# Reading the interface of a minibinder against a bacterial cupin

The starting design is a 66-residue minibinder whose two helices lie against a bacterial cupin domain-containing protein.

Target sequence: MRPTAAHLADTLGLQPHPEGGYYLETYRAAETMQTPRGARPACTAILFLVTEDSASRLHRLSSDELWVYQGGLPLELVTIAPDGELQRRVLGDLAELAAGQAGDREQAGEVSAGSPEGGRDWLAQSLVPAGSWQGARLAGGPHLPAARAWALVSCVVTPGFAFEDFEMGERDALLAAYPAHAELIRELT

Starting binder: SRRELRKALMKLMYEVQYAQQQFRRRRRRRRRRGGSSSSSDEEDEALEAAFAALIAILQALLELLR

Predicted structure:
Amino acid sequence: MRPTAAHLADTLGLQPHPEGGYYLETYRAAETMQTPRGARPACTAILFLVTEDSASRLHRLSSDELWVYQGGLPLELVTIAPDGELQRRVLGDLAELAAGQAGDREQAGEVSAGSPEGGRDWLAQSLVPAGSWQGARLAGGPHLPAARAWALVSCVVTPGFAFEDFEMGERDALLAAYPAHAELIRELT
Amino acid sequence: SRRELRKALMKLMYEVQYAQQQFRRRRRRRRRRGGSSSSSDEEDEALEAAFAALIAILQALLELLR
């Protein structure tokens, strides 16, 4: 039986993140590296939980961030590059996708929101380059009560996370910079 | 400014959460070794409650400033 988001967060020791969702740092490299912003751990990793009522709001890092799917519902990861290019990717369980073509898709009859280029291209992982705005939210899947609707990922940051490298998006500034994406920005700020 | 206050509160919440994580890691190591007493359990519960309360206050302030 699928646990509730609250039970999962409690069991794993997840805490609220300022961007939204819930997290736990699981890895911080003892080795440091020098960057233009100062010394950083070589790498950090977290578990990250997105729920129906707590999405990852638009933010950016000065480091690369690799999102790695772990379980739950599919997760839409959106990015806005510095030049304004929008990408939407769906993270999901690739084994479940293969099984779903045989039966679960027919039974559910649902198609998650995905790429405009023609349906769902689910990935097990996706890289967000340093400097791109990023956000994430649940993307389709079976209809579940809100308390059981969640997606779990690992996020790996290299050079490792420091709060000084983290920036929450401000709605008005993002709307001014990327007016073509206004609806998305309002949804994820 | 409102933006500067939000950033300061986010940083503080991050730092408090990091401290709580370190506390929980040390507590787990002690309990695996079987060195827990009723006095240390009471102190652990009090500190855990204090971390939770502080994080909840910071979340509420950030929501008001959103």

The first helix makes most of the contacts. Its Arg3 and Arg6 pair with target Glu170, while Met10, Met13 and Tyr14 cover a patch that includes target Pro18, Phe161 and Phe163. From the second helix, Gln59 rests on target Pro16.

All structures and effects here come from comparing computed models, not from measurement. Each trial changes the binder and is judged against the baseline, the best design up to that point.

## The central patch and its surroundings

Trial 1. Does changing Ala8 to Glu and Gln20 to Lys favor binding or disfavor it?

Prediction: Neither, it seems. Position 8 stays clear of the target, and Lys20 only grazes target Gln15, as glutamine does. Neither new charge finds a partner across the interface.

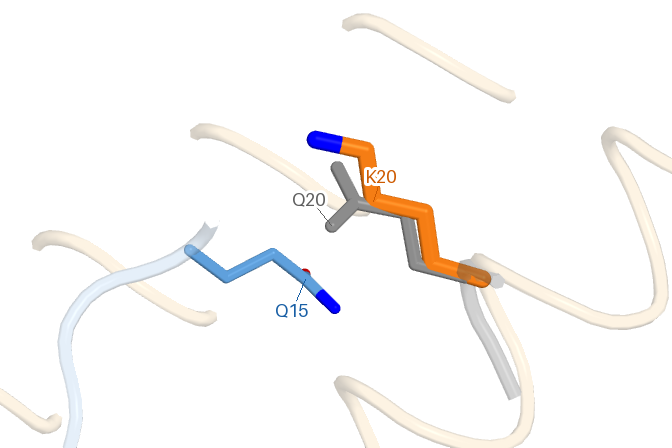
Gln20 to Lys beside target Gln15, with the old side chain gray, the new one orange and target residues blue. In every panel, a dashed line is a polar contact in that particular model; the description keeps to bonds found in a majority of the models.

Trial 2. Would swapping the baseline for a variant with Tyr14 to Phe and Gln59 to Tyr improve our hit?

Prediction: Yes, an improvement, and both changes carry forward. Tyr14 hydrogen-bonds to target Arg28 and touches target Phe161 and Phe163. Phe14 gives up that bond but keeps both rings and adds target His17, Pro18, Tyr23 and Phe166. Without a hydroxyl, it plausibly settles better into this largely nonpolar pocket. Tyr59 keeps the contact with target Pro16, and aromatic rings often stack well on proline, so either change may contribute.

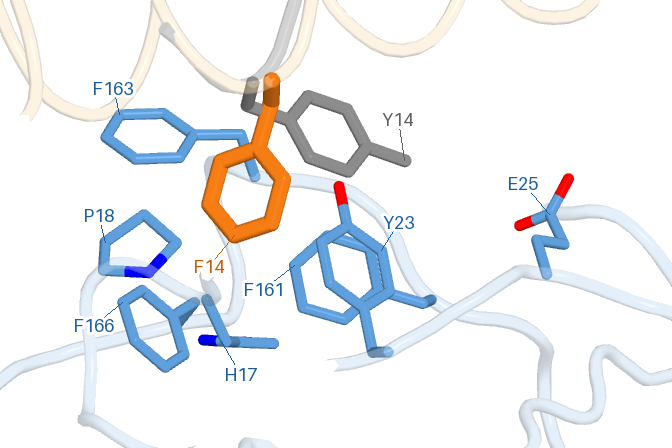
Tyr14 to Phe among target His17, Pro18, Tyr23, Phe161, Phe163 and Phe166.

Trial 3. Is changing Gln22 to Asp and Ser39 to Gly bad news for binding?

Prediction: No, it is neutral news. Neither position holds a lasting contact with the target, before or after.

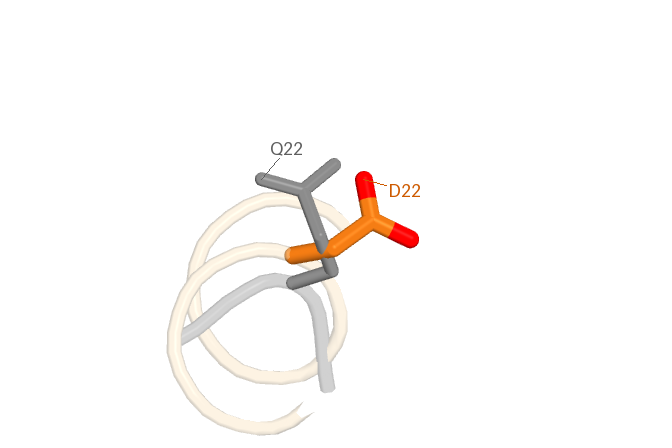
Gln22 to Asp, with no target residue near enough to draw.

Trial 4. Is a variant with Met13 to Thr and Arg66 to Leu worth synthesizing for tighter binding?

Prediction: No, it probably binds far worse. Met13 lies across target Pro16 and Pro18, which the shorter threonine fails to engage. Leu66 loses arginine's hydrogen bond to the backbone of target Thr189, though it removes a like-charge pairing with target Arg57. Binder Tyr59 gains contacts, but Phe14 and Ile55 each lose one. Uncovering the prolines is a plausible cause, although the two changes cannot be separated.

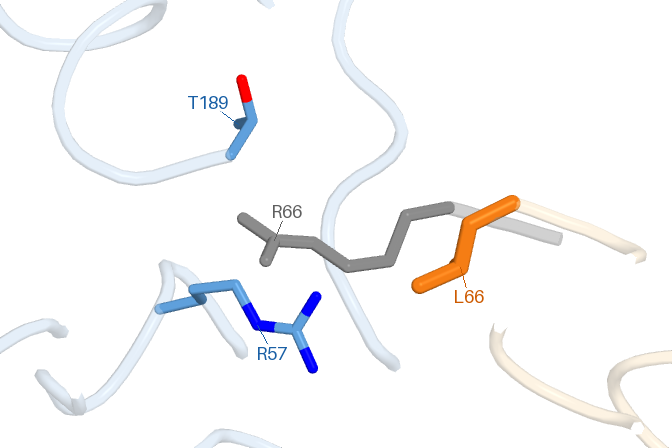
Arg66 to Leu near target Arg57 and Thr189.

## The acidic edge and the nonpolar face

Trial 5. If Arg3 to Asn and Gln20 to His were made, would binding suffer?

Prediction: No, it would hold steady. Asn3 drops the salt bridges to target Glu167 and Glu170, while His20 preserves the hydrogen bond that Gln20 now makes to target Gln15. Salt bridges at an edge often add little, because water competes for both charges.

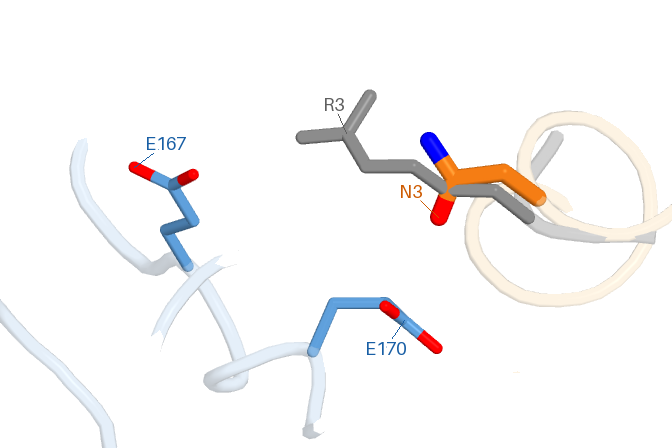
Arg3 to Asn near target Glu167 and Glu170.

Trial 6. Does changing Phe14 to Leu and Arg24 to Lys help binding or hinder it?

Prediction: Apparently neither. Leu14 lets go of target His17 and Phe166 but still meets target Pro18, Tyr23, Phe161 and Phe163. A sizeable nonpolar side chain seems sufficient here, even without a ring. Position 24 only brushes the target in either form.

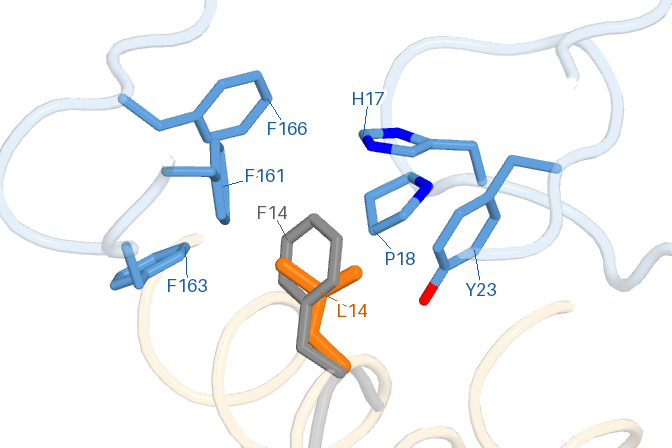
Phe14 to Leu among target His17, Pro18, Tyr23, Phe161, Phe163 and Phe166.

Trial 7. Would replacing the baseline with a variant carrying Arg25 to Lys and Ile55 to Leu improve our hit?

Prediction: No, a setback. Binder Arg25 has only a glancing contact with target Glu25 to lose. Ile55 sits against target Pro16, whereas Leu55 makes no stable contact. Leucine has the same size but branches farther from the backbone, so shape at position 55 is the likelier, though unproven, explanation.

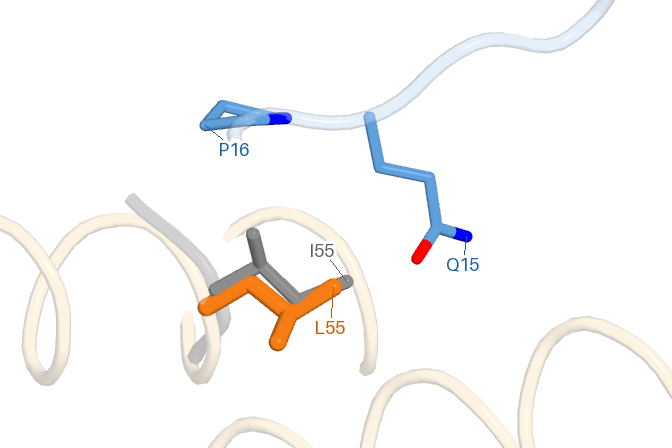
Ile55 to Leu beside target Gln15 and Pro16.

Trial 8. Is changing Arg6 to Phe and Lys11 to Met bad news for binding?

Prediction: No, it makes little difference. Position 6 trades its salt bridge with target Glu170 for nonpolar contact with target Met168. Met11 leans on target Phe163, as lysine does, suggesting that this contact needs no charge. Elsewhere, binder Glu63 pairs with target Arg57, while Arg66 loses its hydrogen bond.

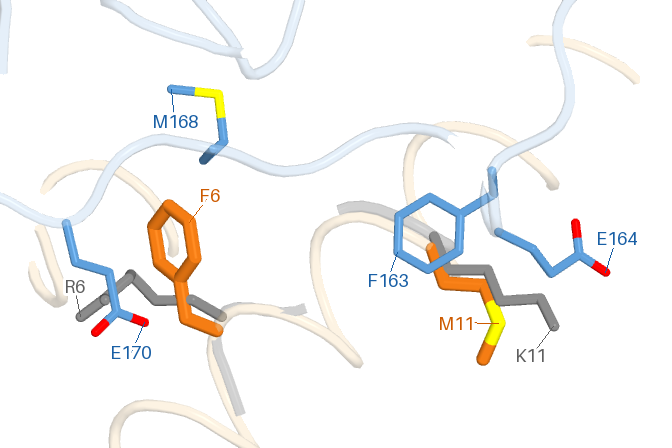
Arg6 to Phe and Lys11 to Met near target Phe163, Glu164, Met168 and Glu170.

Trial 9. Is a variant with Lys7 to Arg and Met10 to Thr worth making for tighter binding?

Prediction: Yes, likely worth it, and it becomes the baseline. Lys7 scarcely reaches target Phe163. Arg7 lies against it and hydrogen-bonds to the backbone of target Phe163 and Phe166, a job suited to arginine's several donors. Thr10 retains target Pro18 and Phe163 but releases Met168. The new bonds may explain the gain, though the smaller threonine could also help.

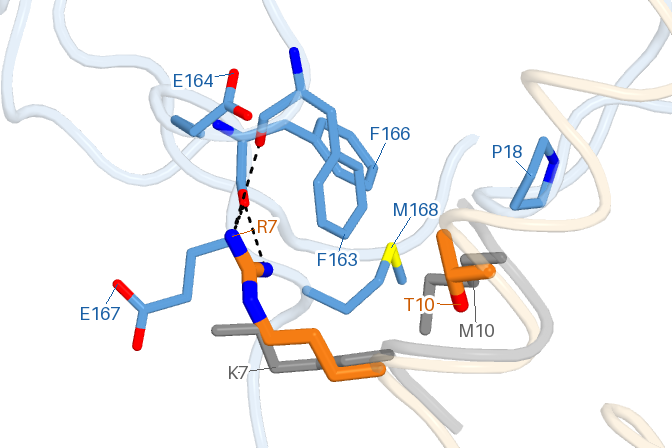
Lys7 to Arg and Met10 to Thr near target Pro18, Phe163, Phe166 and Met168.

## Around target Gln15

Trial 10. If Ala19 to Leu and Gln20 to Lys were made, would binding suffer?

Prediction: No, it would stay about level. Position 19 remains out of contact. Lys20 forfeits the hydrogen bond to target Gln15, which appears dispensable in this baseline.

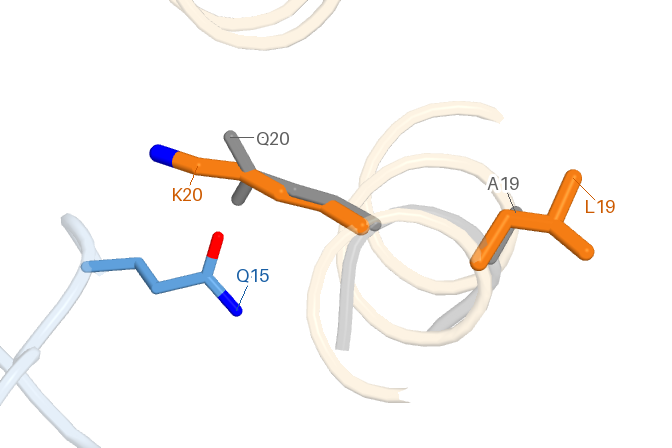
Ala19 to Leu and Gln20 to Lys near target Gln15.

Trial 11. Does changing Gln17 to Ser and Ala52 to Thr favor binding or disfavor it?

Prediction: It favors binding, and both changes are kept. Ser17 surrenders glutamine's hydrogen bonds to target Tyr23 and the backbone of target Pro16. Thr52, however, hydrogen-bonds to target Gln15, which alanine's methyl group cannot do. Binder Arg24 also gains a bond to the backbone of target Gly13, and Thr10 reaches target Phe166. The smaller serine may let the helix reseat, but neither change is tested alone.

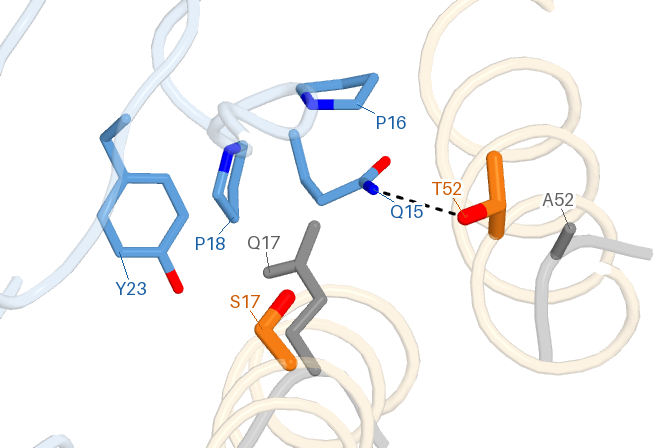
Gln17 to Ser and Ala52 to Thr near target Gln15, Pro16, Pro18 and Tyr23.

## The charged rim

Trial 12. Would exchanging the baseline for a variant with Arg3 to Gln and Glu63 to Leu improve our hit?

Prediction: No, it is a lateral move. Gln3 touches target Glu170, as Arg3 does. Leu63 abandons the salt bridge that Glu63 makes with target Arg57 in this baseline, another charge pair that seems to matter little.

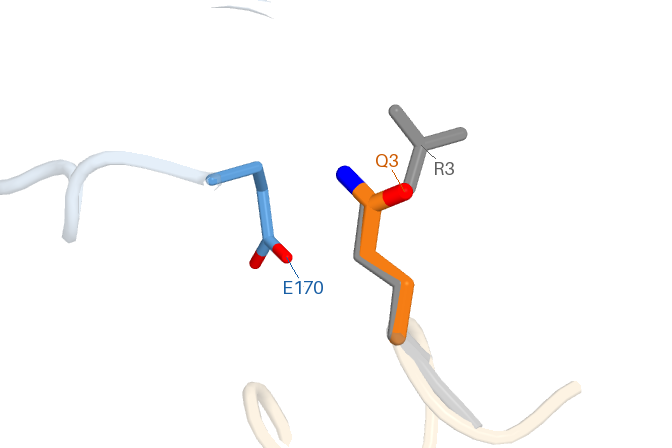
Arg3 to Gln beside target Glu170.

Trial 13. Is changing Arg3 to Ala and Arg6 to Asn bad news for binding?

Prediction: No, the news is neutral. Both shorter side chains lose touch with target Glu170, and the Arg6 salt bridge disappears. The acidic edge appears to be optional.

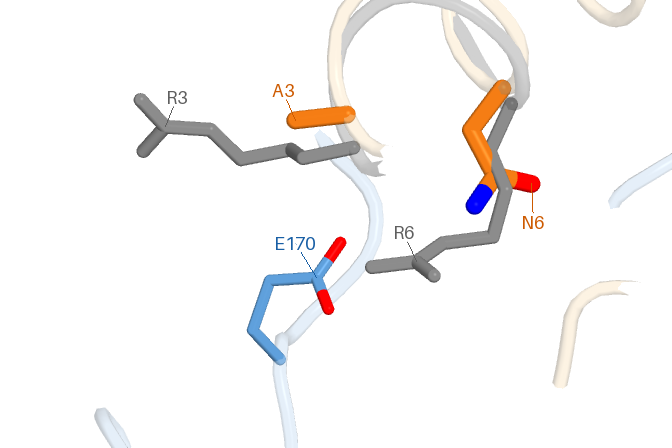
Arg3 to Ala and Arg6 to Asn near target Glu170.

## The pocket beside target Pro18

Trial 14. Is a variant with Phe14 to Trp and Gln20 to Ala worth synthesizing for tighter binding?

Prediction: No, it probably binds worse. Trp14 keeps most of the pocket contacts and hydrogen-bonds to target Tyr23, but loses target Phe166. Binder Ala20 and Thr52 both lack the baseline's bonds to target Gln15, and the bond from Arg24 goes too. Since position 20 tolerates other changes, the bulky indole may be nudging the binder out of place, though alanine could share the blame.

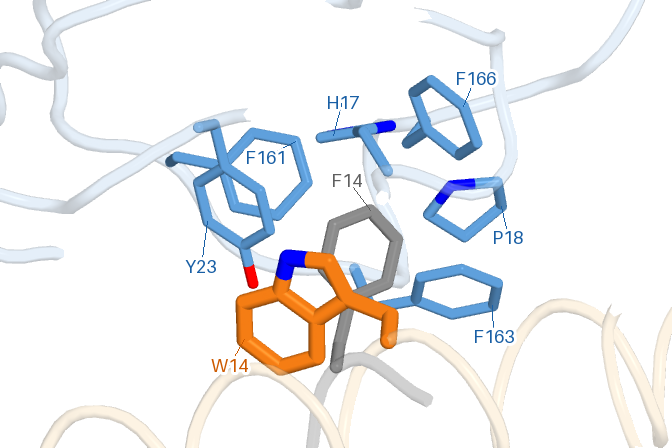
Phe14 to Trp among target His17, Pro18, Tyr23, Phe161, Phe163 and Phe166.

Trial 15. If Arg3 to Leu and Met13 to Pro were made, would binding suffer?

Prediction: Yes, severely. Leu3 still touches target Glu170, and this position has accepted several replacements, so suspicion falls on Pro13. It loses target Pro16 and only skims Pro18. Proline also lacks the backbone hydrogen a helix needs, and distortion might explain why binder Thr10, Thr52 and Leu62 lose contacts too.

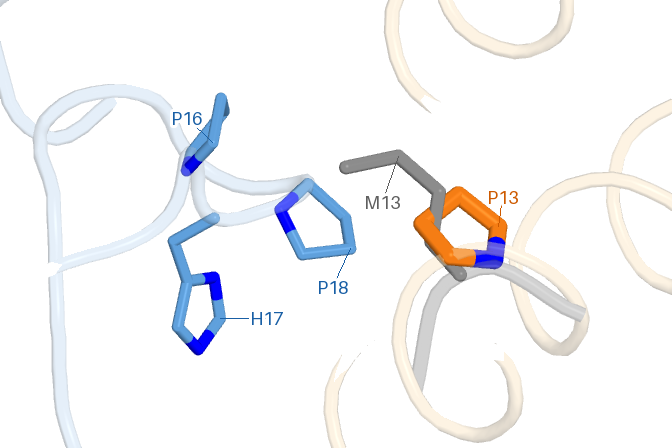
Met13 to Pro beside target Pro16, His17 and Pro18.

Trial 16. Does changing Arg6 to Asn and Phe14 to Thr favor binding or disfavor it?

Prediction: It disfavors binding. Asn6 loses the salt bridge to target Glu170, but that is tolerated in trial 13, which points to Thr14. Small and partly polar, it makes only faint contact with target Pro18, Tyr23 and Phe163, probably leaving the pocket underfilled.

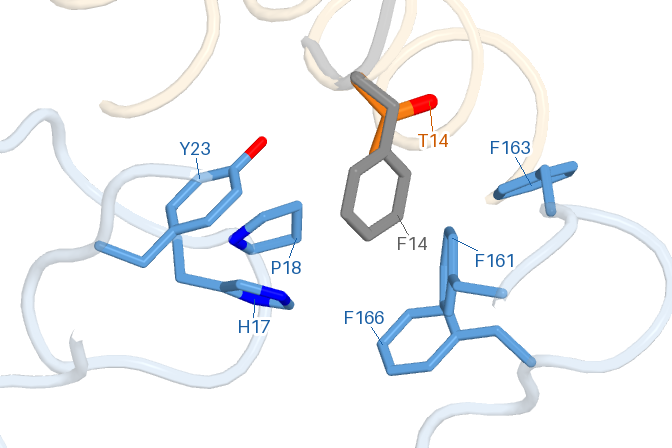
Phe14 to Thr among target His17, Pro18, Tyr23, Phe161, Phe163 and Phe166.

## What this target wants

The best design comes from trial 11 and combines Lys7 to Arg, Met10 to Thr, Tyr14 to Phe, Gln17 to Ser, Ala52 to Thr and Gln59 to Tyr. It is predicted to bind far better than the start, with a confidently modelled interface.

Final binder: SRRELRRALTKLMFEVSYAQQQFRRRRRRRRRRGGSSSSSDEEDEALEAAFTALIAILYALLELLR

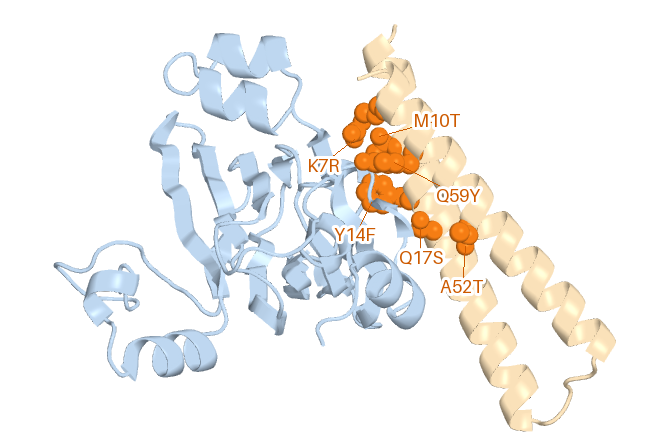
The final complex, with the target pale blue, the binder pale orange and side chains that differ from the start as orange spheres.

The predictions favor a well-fitted nonpolar center. Binder position 14 suits phenylalanine or leucine in the target's aromatic pocket. Met13 spans target Pro16 and Pro18, while Ile55 and Tyr59 also cover Pro16.

Around that center, they favor Arg7 bonding to the target backbone and Thr52 bonding to target Gln15, accompanied by the compact Thr10 and Ser17, although each is supported only as half of a pair. Salt bridges from binder positions 3, 6 and 63 appear dispensable.

The changes to avoid, each also seen only in a pair, are threonine or proline at position 13, tryptophan or threonine at 14, and leucine at 55.